Tuning a helical minibinder against a Flavobacterium DUF2059 protein

The surface this binder covers is mainly a long, alanine-rich helix of the target, together with a neighbouring patch of lysines, tyrosines and aliphatic side chains from later in the chain. The target is a DUF2059 domain-containing protein from Flavobacterium, and the sequence shown may be one domain of it. The binder has 91 residues and meets the target with its first two helices. All structures here are computer models, and the binding effects are predicted from them, not measured.

Target sequence: MKKKLLIMSMLFGVFSFSNAQSIGDLTKSANSTASKAASAATNSFDVAGIANQVMGLLSPKLKLSESQKPLVNSLVNELLNKKKNILPTAVSDKAGYASKMTAIRDLFPAKMKKIIKPEQYTALLGLLPKSASSPSVLTKMLY

Starting binder: QDEEIDERIEKVLEAIEEMEETLEELEFLLDASEEEAIIEDLESFAEMLVRFMMNNGGRLSPRIKRRIRRKIRRIFRLVIRLMRRRRRRNQ

In silico complex, binder last:
Amino acid sequence: MKKKLLIMSMLFGVFSFSNAQSIGDLTKSANSTASKAASAATNSFDVAGIANQVMGLLSPKLKLSESQKPLVNSLVNELLNKKKNILPTAVSDKAGYASKMTAIRDLFPAKMKKIIKPEQYTALLGLLPKSASSPSVLTKMLY
Amino acid sequence: QDEEIDERIEKVLEAIEEMEETLEELEFLLDASEEEAIIEDLESFAEMLVRFMMNNGGRLSPRIKRRIRRKIRRIFRLVIRLMRRRRRRNQ
């Protein structure tokens, strides 16, 4: 209070303070909305349902054999569970969330390469979403 | 005056960008009631931005004003997109 007297010609500071309060409200509102989305997404993340959707895409598109299907399904469930565990950090630790999601995006084709044939792997690469806004069911697992 | 306001507006624009990115990443995972709550927050937020521009636009550089207007438009497009998804769910 008294320590700010050096800027006491600072009717300027009082004016800036008024704008600062309004600006602070905008930041809080943006952060609150983002936090609500992360909590809601975590609560609604249906691993089994999304896994079924992913297998419904991959099985016919890659022409998975009967021996490949359970292996791919196990991998899909593993990665969906990893995502479910990190979803709560999507706002509170954006850099950490982004890093862990990048790891999942790298891990999926690497592990699939061990399960499927080279021709199937080429097909998989064509299915991979390129961004969080991609309208693919794979986006739910990989972004 | 102008330095402090510009710096603080840059932080607001960063927060809005992060909000948009979060919603783009997660919107497919929201259920109907959660989506409704987010739509209401976005509408309120867009209103706050418009009022901020009306009250403070004369003190902002043209570049900052353009960025805020662009953010407002993007928020409205997001609201419309979420409302369209809600309507399809109810059909």

Each design is made from, and compared with, the best sequence so far, called the parent sequence. Mutations are always in the binder.

Design 1. What happens with E18G in helix 1 and R59Q in helix 2?

Result: The pair is predicted to bind more tightly. Position 18 only grazes target Lys94, whether as glutamate or glycine. Binder Arg59 brushes target Asn19, while Gln59 has no lasting partner. These contacts do not explain the gain, and neither mutation can be credited alone. Both enter the parent sequence.

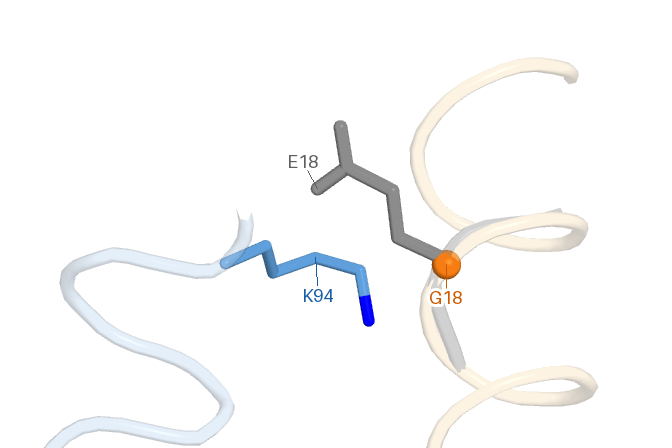
E18G near target Lys94, with the old binder laid onto the new pose, the old side chain gray, the new residue orange and the target's residues blue. Dashes in these pictures mark polar contacts in a single prediction; a bond that most other predictions lack is treated as absent in the text.

Design 2. How does the binder respond to E25R in helix 1 with L42R in helix 2?

Result: It is predicted to bind much more weakly. In the parent sequence, Glu25 lies at the edge of target Tyr97, Ala132 and Tyr143, and Leu42 just reaches target Thr33. The mutant cannot be placed reliably. Added positive charge may suit this lysine-bearing surface poorly, but either mutation could be responsible. Both are dropped.

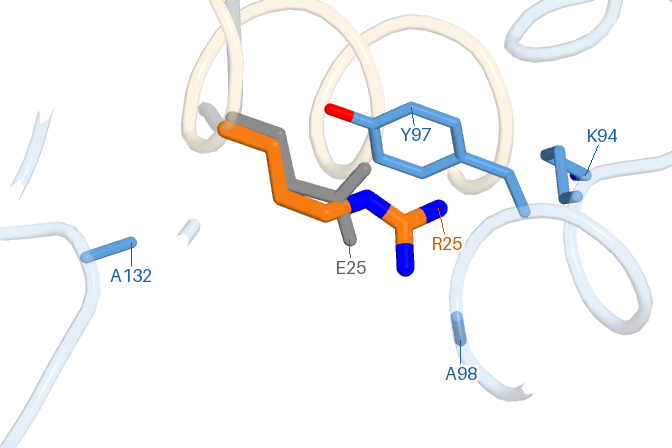
E25R with target Lys94, Tyr97, Ala98 and Ala132.

Design 3. What does A15D do in helix 1?

Result: This mutation is predicted to be deleterious. Binder Ala15 rests against target Thr27, and with aspartate the binding arrangement becomes uncertain. A carboxylate may be costly to strip of water at this contact. Alanine stays.

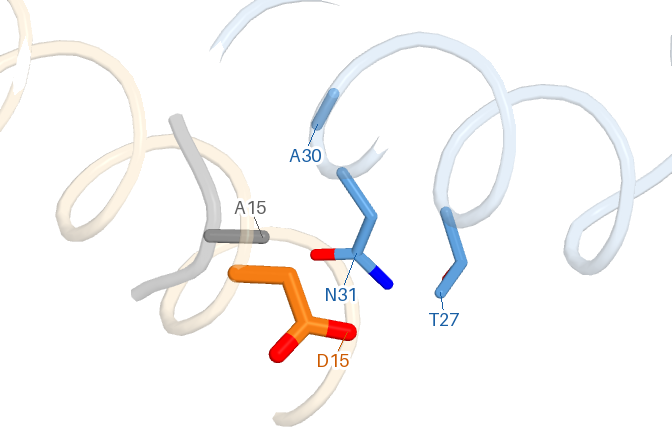
A15D beside target Thr27, Ala30 and Asn31.

Design 4. What is the effect of F76Y in helix 3?

Result: The change is predicted to be neutral. Neither ring keeps a consistent contact with the target, so the added hydroxyl has no evident partner there. The parent sequence retains Phe76.

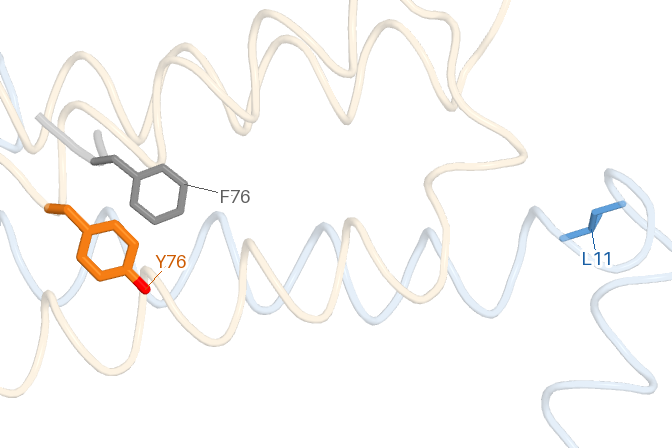
F76Y with target Leu11.

Design 5. How does L49F in helix 2 fare?

Result: Binding is predicted to be far weaker. Binder Leu49 is part of a hydrophobic cluster around target Leu26, and the phenylalanine version yields no dependable complex. The ring is also nonpolar, so its bulk and rigid shape are the likelier problem. Leucine is kept.

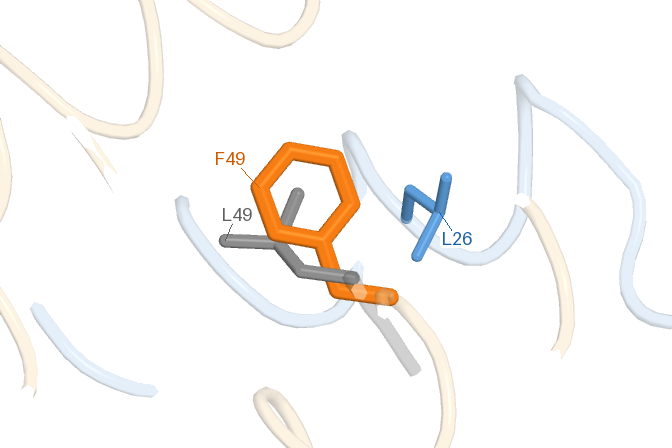
L49F next to target Leu26.

Design 6. What follows from F52L, one turn further along helix 2?

Result: This design is predicted to bind more weakly. Binder Phe52 covers target Ile23 and Leu26, whereas the leucine variant has no well-defined placement. A short, branched side chain may fit this site less well. Phe52 remains.

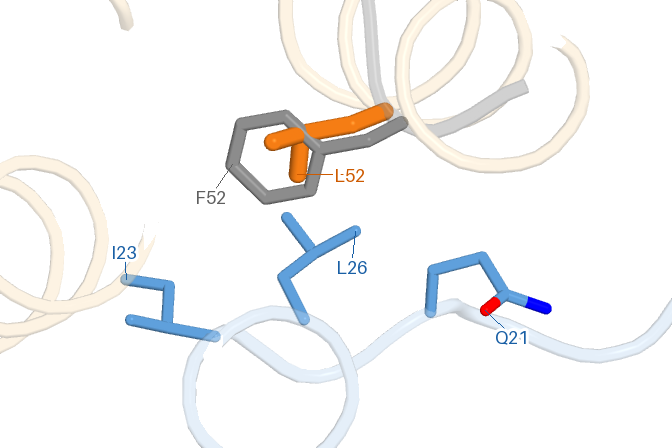
F52L near target Gln21, Ile23 and Leu26, with the variant laid onto the earlier design's pose.

Design 7. What comes of combining L23A in helix 1 with E47V in helix 2?

Result: Together they are predicted to be strongly deleterious. Binder Leu23 only skims target Thr33 and Ala37, and Glu47 has no regular target partner. The mutant's position is unresolved, and such sparse contacts do not explain the loss. Leu23 might support the binder's own core, or valine might weaken helix 2. Neither mutation is kept.

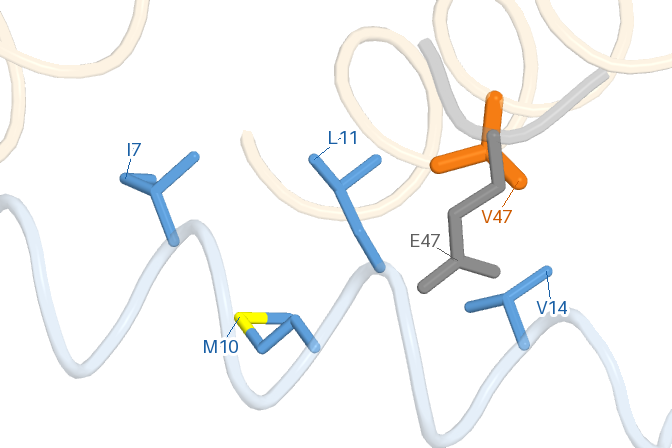
E47V with target Ile7, Met10, Leu11 and Val14.

Design 8. What does K11G in helix 1 do to binding?

Result: Predicted binding is essentially unchanged. Binder Lys11 makes only glancing contact with target Thr27, as does glycine, so the long side chain seems to add little. The parent sequence is left as it is.

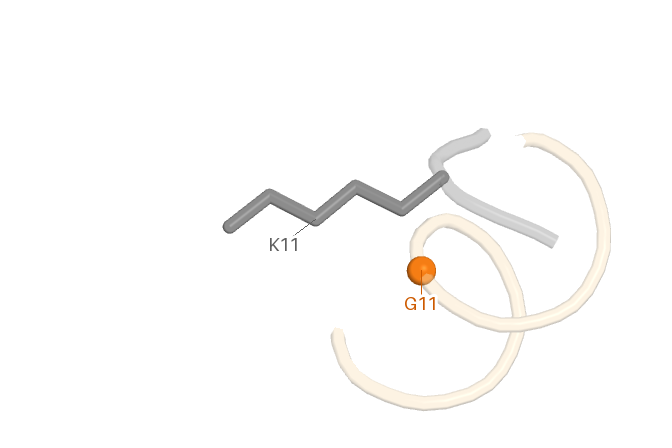
K11G, with no target residue close enough to be drawn.

Design 9. What happens with E47L alone in helix 2?

Result: The mutation is predicted to be neutral. Unlike glutamate, Leu47 settles against target Met10, while binder Met48 loses its contact with target Asp25. The two changes may offset each other, or both may be minor. Glu47 is retained, though it appears dispensable.

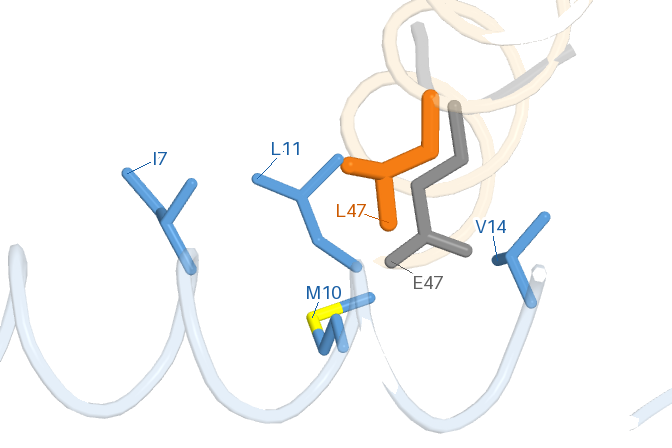
E47L among target Ile7, Met10, Leu11 and Val14.

Design 10. How does A15M compare with the parent sequence?

Result: It is predicted to bind much more weakly. Alanine's methyl group sits against target Thr27, but with methionine no trustworthy arrangement emerges. Since the uncharged replacement fares badly too, charge cannot be the whole story at position 15, and the close approach of the helices may restrict what fits. Ala15 stays.

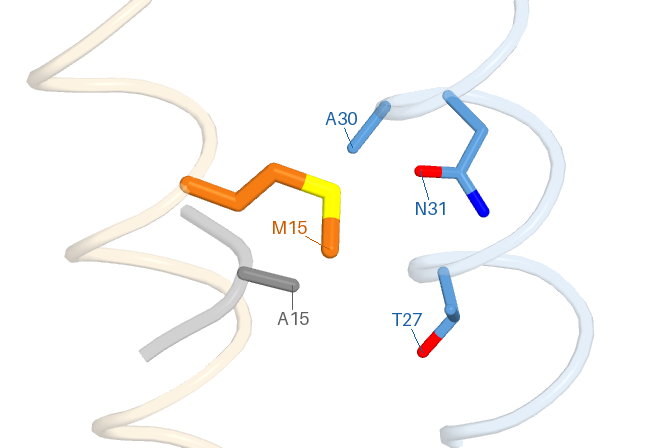
A15M beside target Thr27, Ala30 and Asn31.

Design 11. What is the outcome of M19L with L26Y, both in helix 1?

Result: Weaker binding is predicted. Binder Met19 lies across target Ala30, Thr33 and Ala34, and binder Leu26 across target Ala38 and Ala41. The double mutant's contacts cannot be assigned with confidence. Small target residues let a partner come close, so a new branch or a large ring could spoil the fit. The effects cannot be separated, and both mutations are discarded.

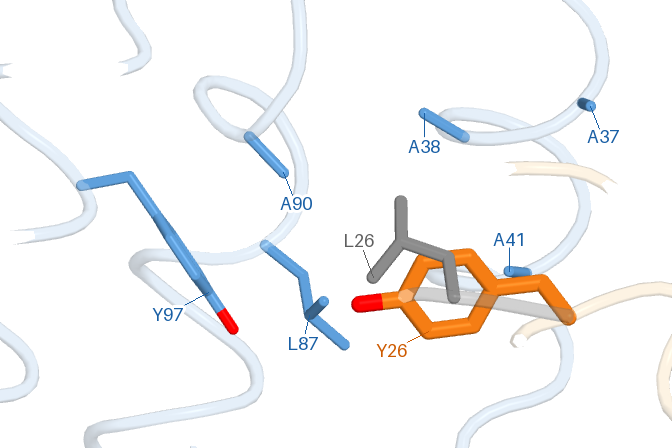
L26Y facing target Ala37, Ala38, Ala41, Leu87, Ala90 and Tyr97.

Design 12. What does L42F in helix 2 do?

Result: The mutation is predicted to be highly deleterious. Binder Leu42 has only a marginal contact with target Thr33, yet phenylalanine leaves the complex ill-defined. That contact alone does not explain the loss. Together with the design containing L42R, it suggests little room for larger side chains, perhaps between the binder's own helices. Leu42 is kept.

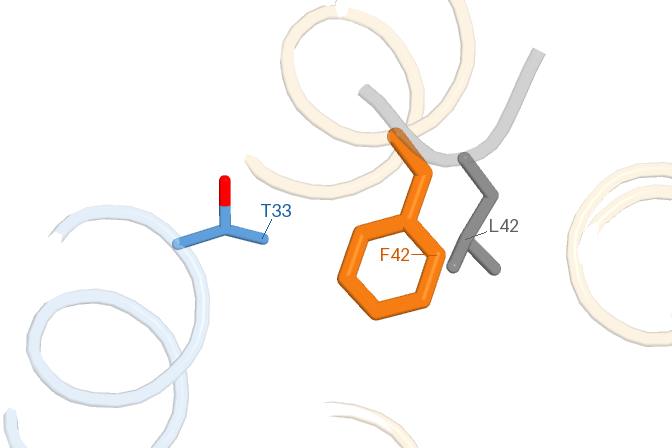
L42F near target Thr33.

Design 13. How does V12L in helix 1 affect the complex?

Result: This design is predicted to bind more tightly. Binder Val12 contacts target Ile23 and Leu26, and leucine keeps both while also reaching Thr27. Binder Met48 loses its contacts with target Asp25 and Ser29. The longer side chain probably fills the hydrophobic site better, and leucine also favors helices more than valine does. V12L joins the parent sequence.

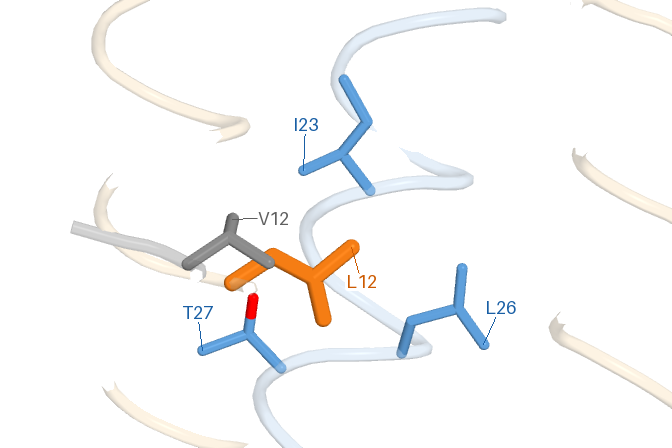
V12L against target Ile23, Leu26 and Thr27.

Design 14. What is the effect of F28H in helix 1?

Result: It is predicted to be strongly beneficial. Binder Phe28 only brushes target Lys140. Histidine forms a hydrogen bond to the backbone of target Thr139 and rests against Thr139 and Tyr143, and binder Leu26 gains a contact with target Tyr97. Imidazole keeps a flat ring while adding polar nitrogens, which likely lets it anchor this end of the interface. F28H is carried forward.

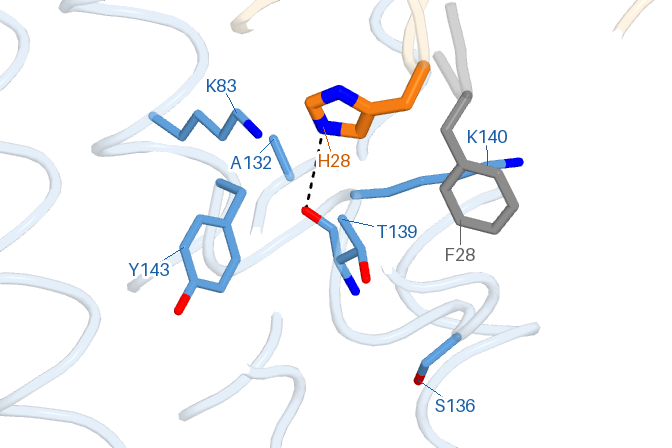
F28H with nearby target residues, including Thr139, Lys140 and Tyr143.

Design 15. What happens when A15H is paired with L26V in helix 1?

Result: The combination is predicted to bind more weakly. His15 keeps the contact with target Thr27 and adds packing and a hydrogen bond with Asn31, so a larger residue can be accommodated here. Binder Val26 touches target Ala37 and Ala41 but gives up leucine's contacts with Ala38 and Tyr97. Binder Leu30, Leu42 and Met48 gain contacts, while the hydrogen bonds from the Gly18 backbone and Thr22 to target Lys94 disappear. The losses may outweigh the gains, though neither mutation can be singled out. The parent sequence stands.

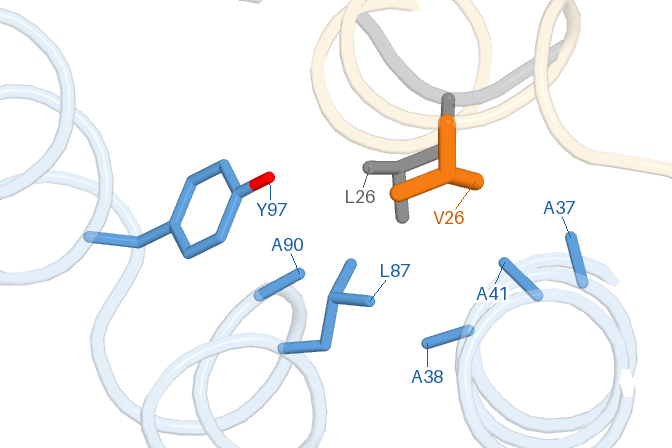
L26V with target residues including Ala37, Ala38, Ala41 and Tyr97.

Design 16. How does M48R in helix 2 fare?

Result: No appreciable change in binding is predicted. Like methionine, Arg48 leans on target Leu26, and it adds a hydrogen bond to Ser29. Elsewhere, binder Gln1 picks up target Ser16, and binder Gln59 meets target Phe15. These probably exposed contacts may offer little over contact with water. Met48 remains.

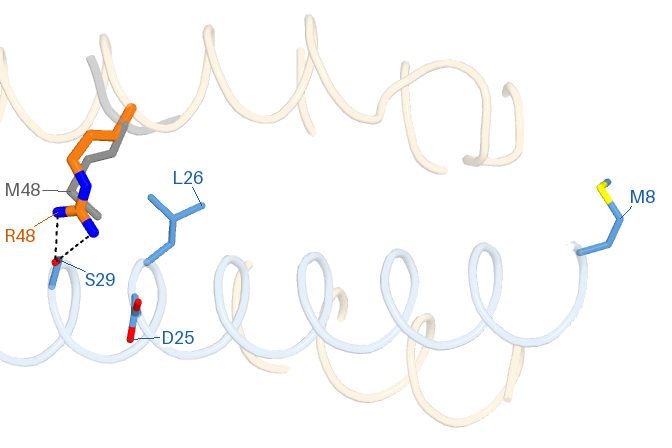
M48R with target Met8, Asp25, Leu26 and Ser29.

Design 17. What do E4A and R8G do near the start of helix 1?

Result: The pair is predicted to be neutral. Position 4 has no persistent target contact in either form. Binder Arg8 lies against target Ile23, while glycine only grazes Ile23 and Thr27, so the arginine's packing seems nonessential. Neither mutation is adopted.

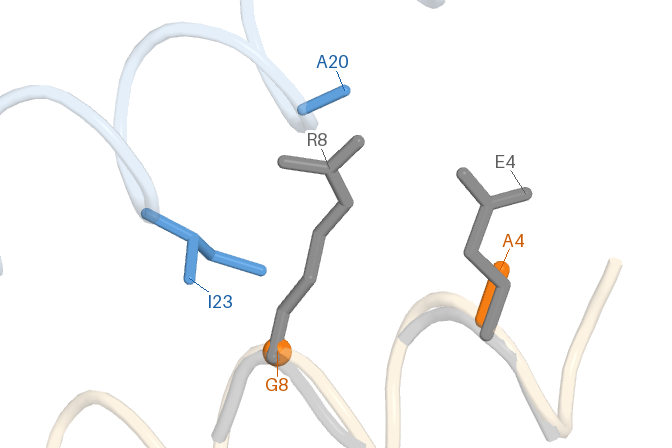
R8G and E4A with target Ala20 and Ile23.

Design 18. What does F52M do in helix 2?

Result: It is predicted to bind about as tightly as the parent sequence. Methionine keeps the contact with target Leu26 but loses Ile23, so neither the ring nor its Ile23 contact appears essential. A flexible, unbranched chain may adapt where leucine does not. Phe52 is retained.

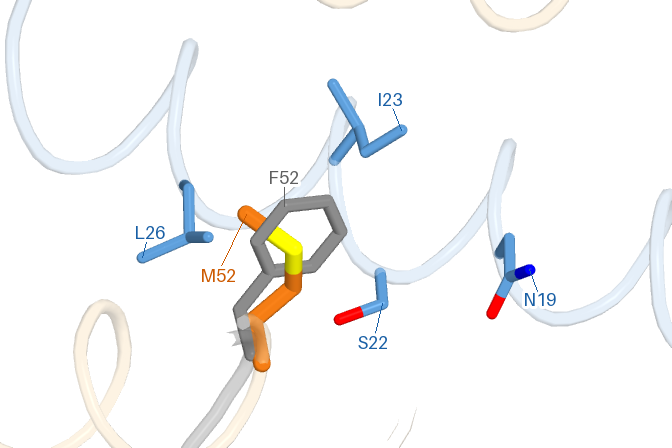
F52M with target Asn19, Ser22, Ile23 and Leu26.

The best sequence overall is design 14, which carries V12L, E18G, F28H and R59Q. Its modelled interface is confident, and it is predicted to bind much more tightly than the starting binder.

Final binder: QDEEIDERIEKLLEAIEGMEETLEELEHLLDASEEEAIIEDLESFAEMLVRFMMNNGGQLSPRIKRRIRRKIRRIFRLVIRLMRRRRRRNQ

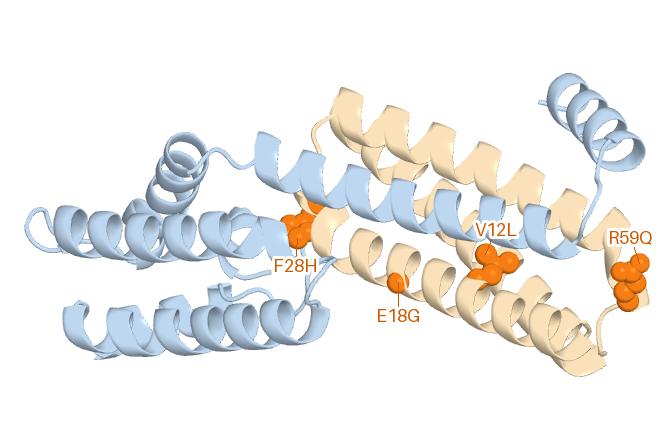
The whole final complex, with the target pale blue, the binder pale orange and the side chains that differ from the start as orange spheres.

The predictions favor closely fitted nonpolar side chains along the target's alanine-rich helix. Around target Ile23 and Leu26, the binder does well with Leu12, Leu49 and phenylalanine or methionine at 52, supported by Phe45. Further along, binder Ala15 meets target Thr27, and binder Met19, Leu26 and Leu29 cover the run from Ala30 to Phe45. The case for Met19 and Leu26 rests on paired mutations, and Leu29 and Phe45 of the binder are untested.

Among polar groups, the clearest predicted gain is histidine at binder position 28, bonded to the target Thr139 backbone beside Tyr143. The final model also has binder Gly18 and Thr22 bonding to target Lys94, binder Glu34 bonding to target Ser44, and a salt bridge between binder Asp41 and target Lys36.

The predictions argue against aspartate or methionine at binder position 15, phenylalanine at 42 or 49, and leucine at 52. They also disfavor the pairs E25R with L42R, L23A with E47V, M19L with L26Y, and A15H with L26V. Positions 4, 8, 11, 47, 48 and 76 look more tolerant, but the new contacts made from 47 and 48 bring no predicted benefit.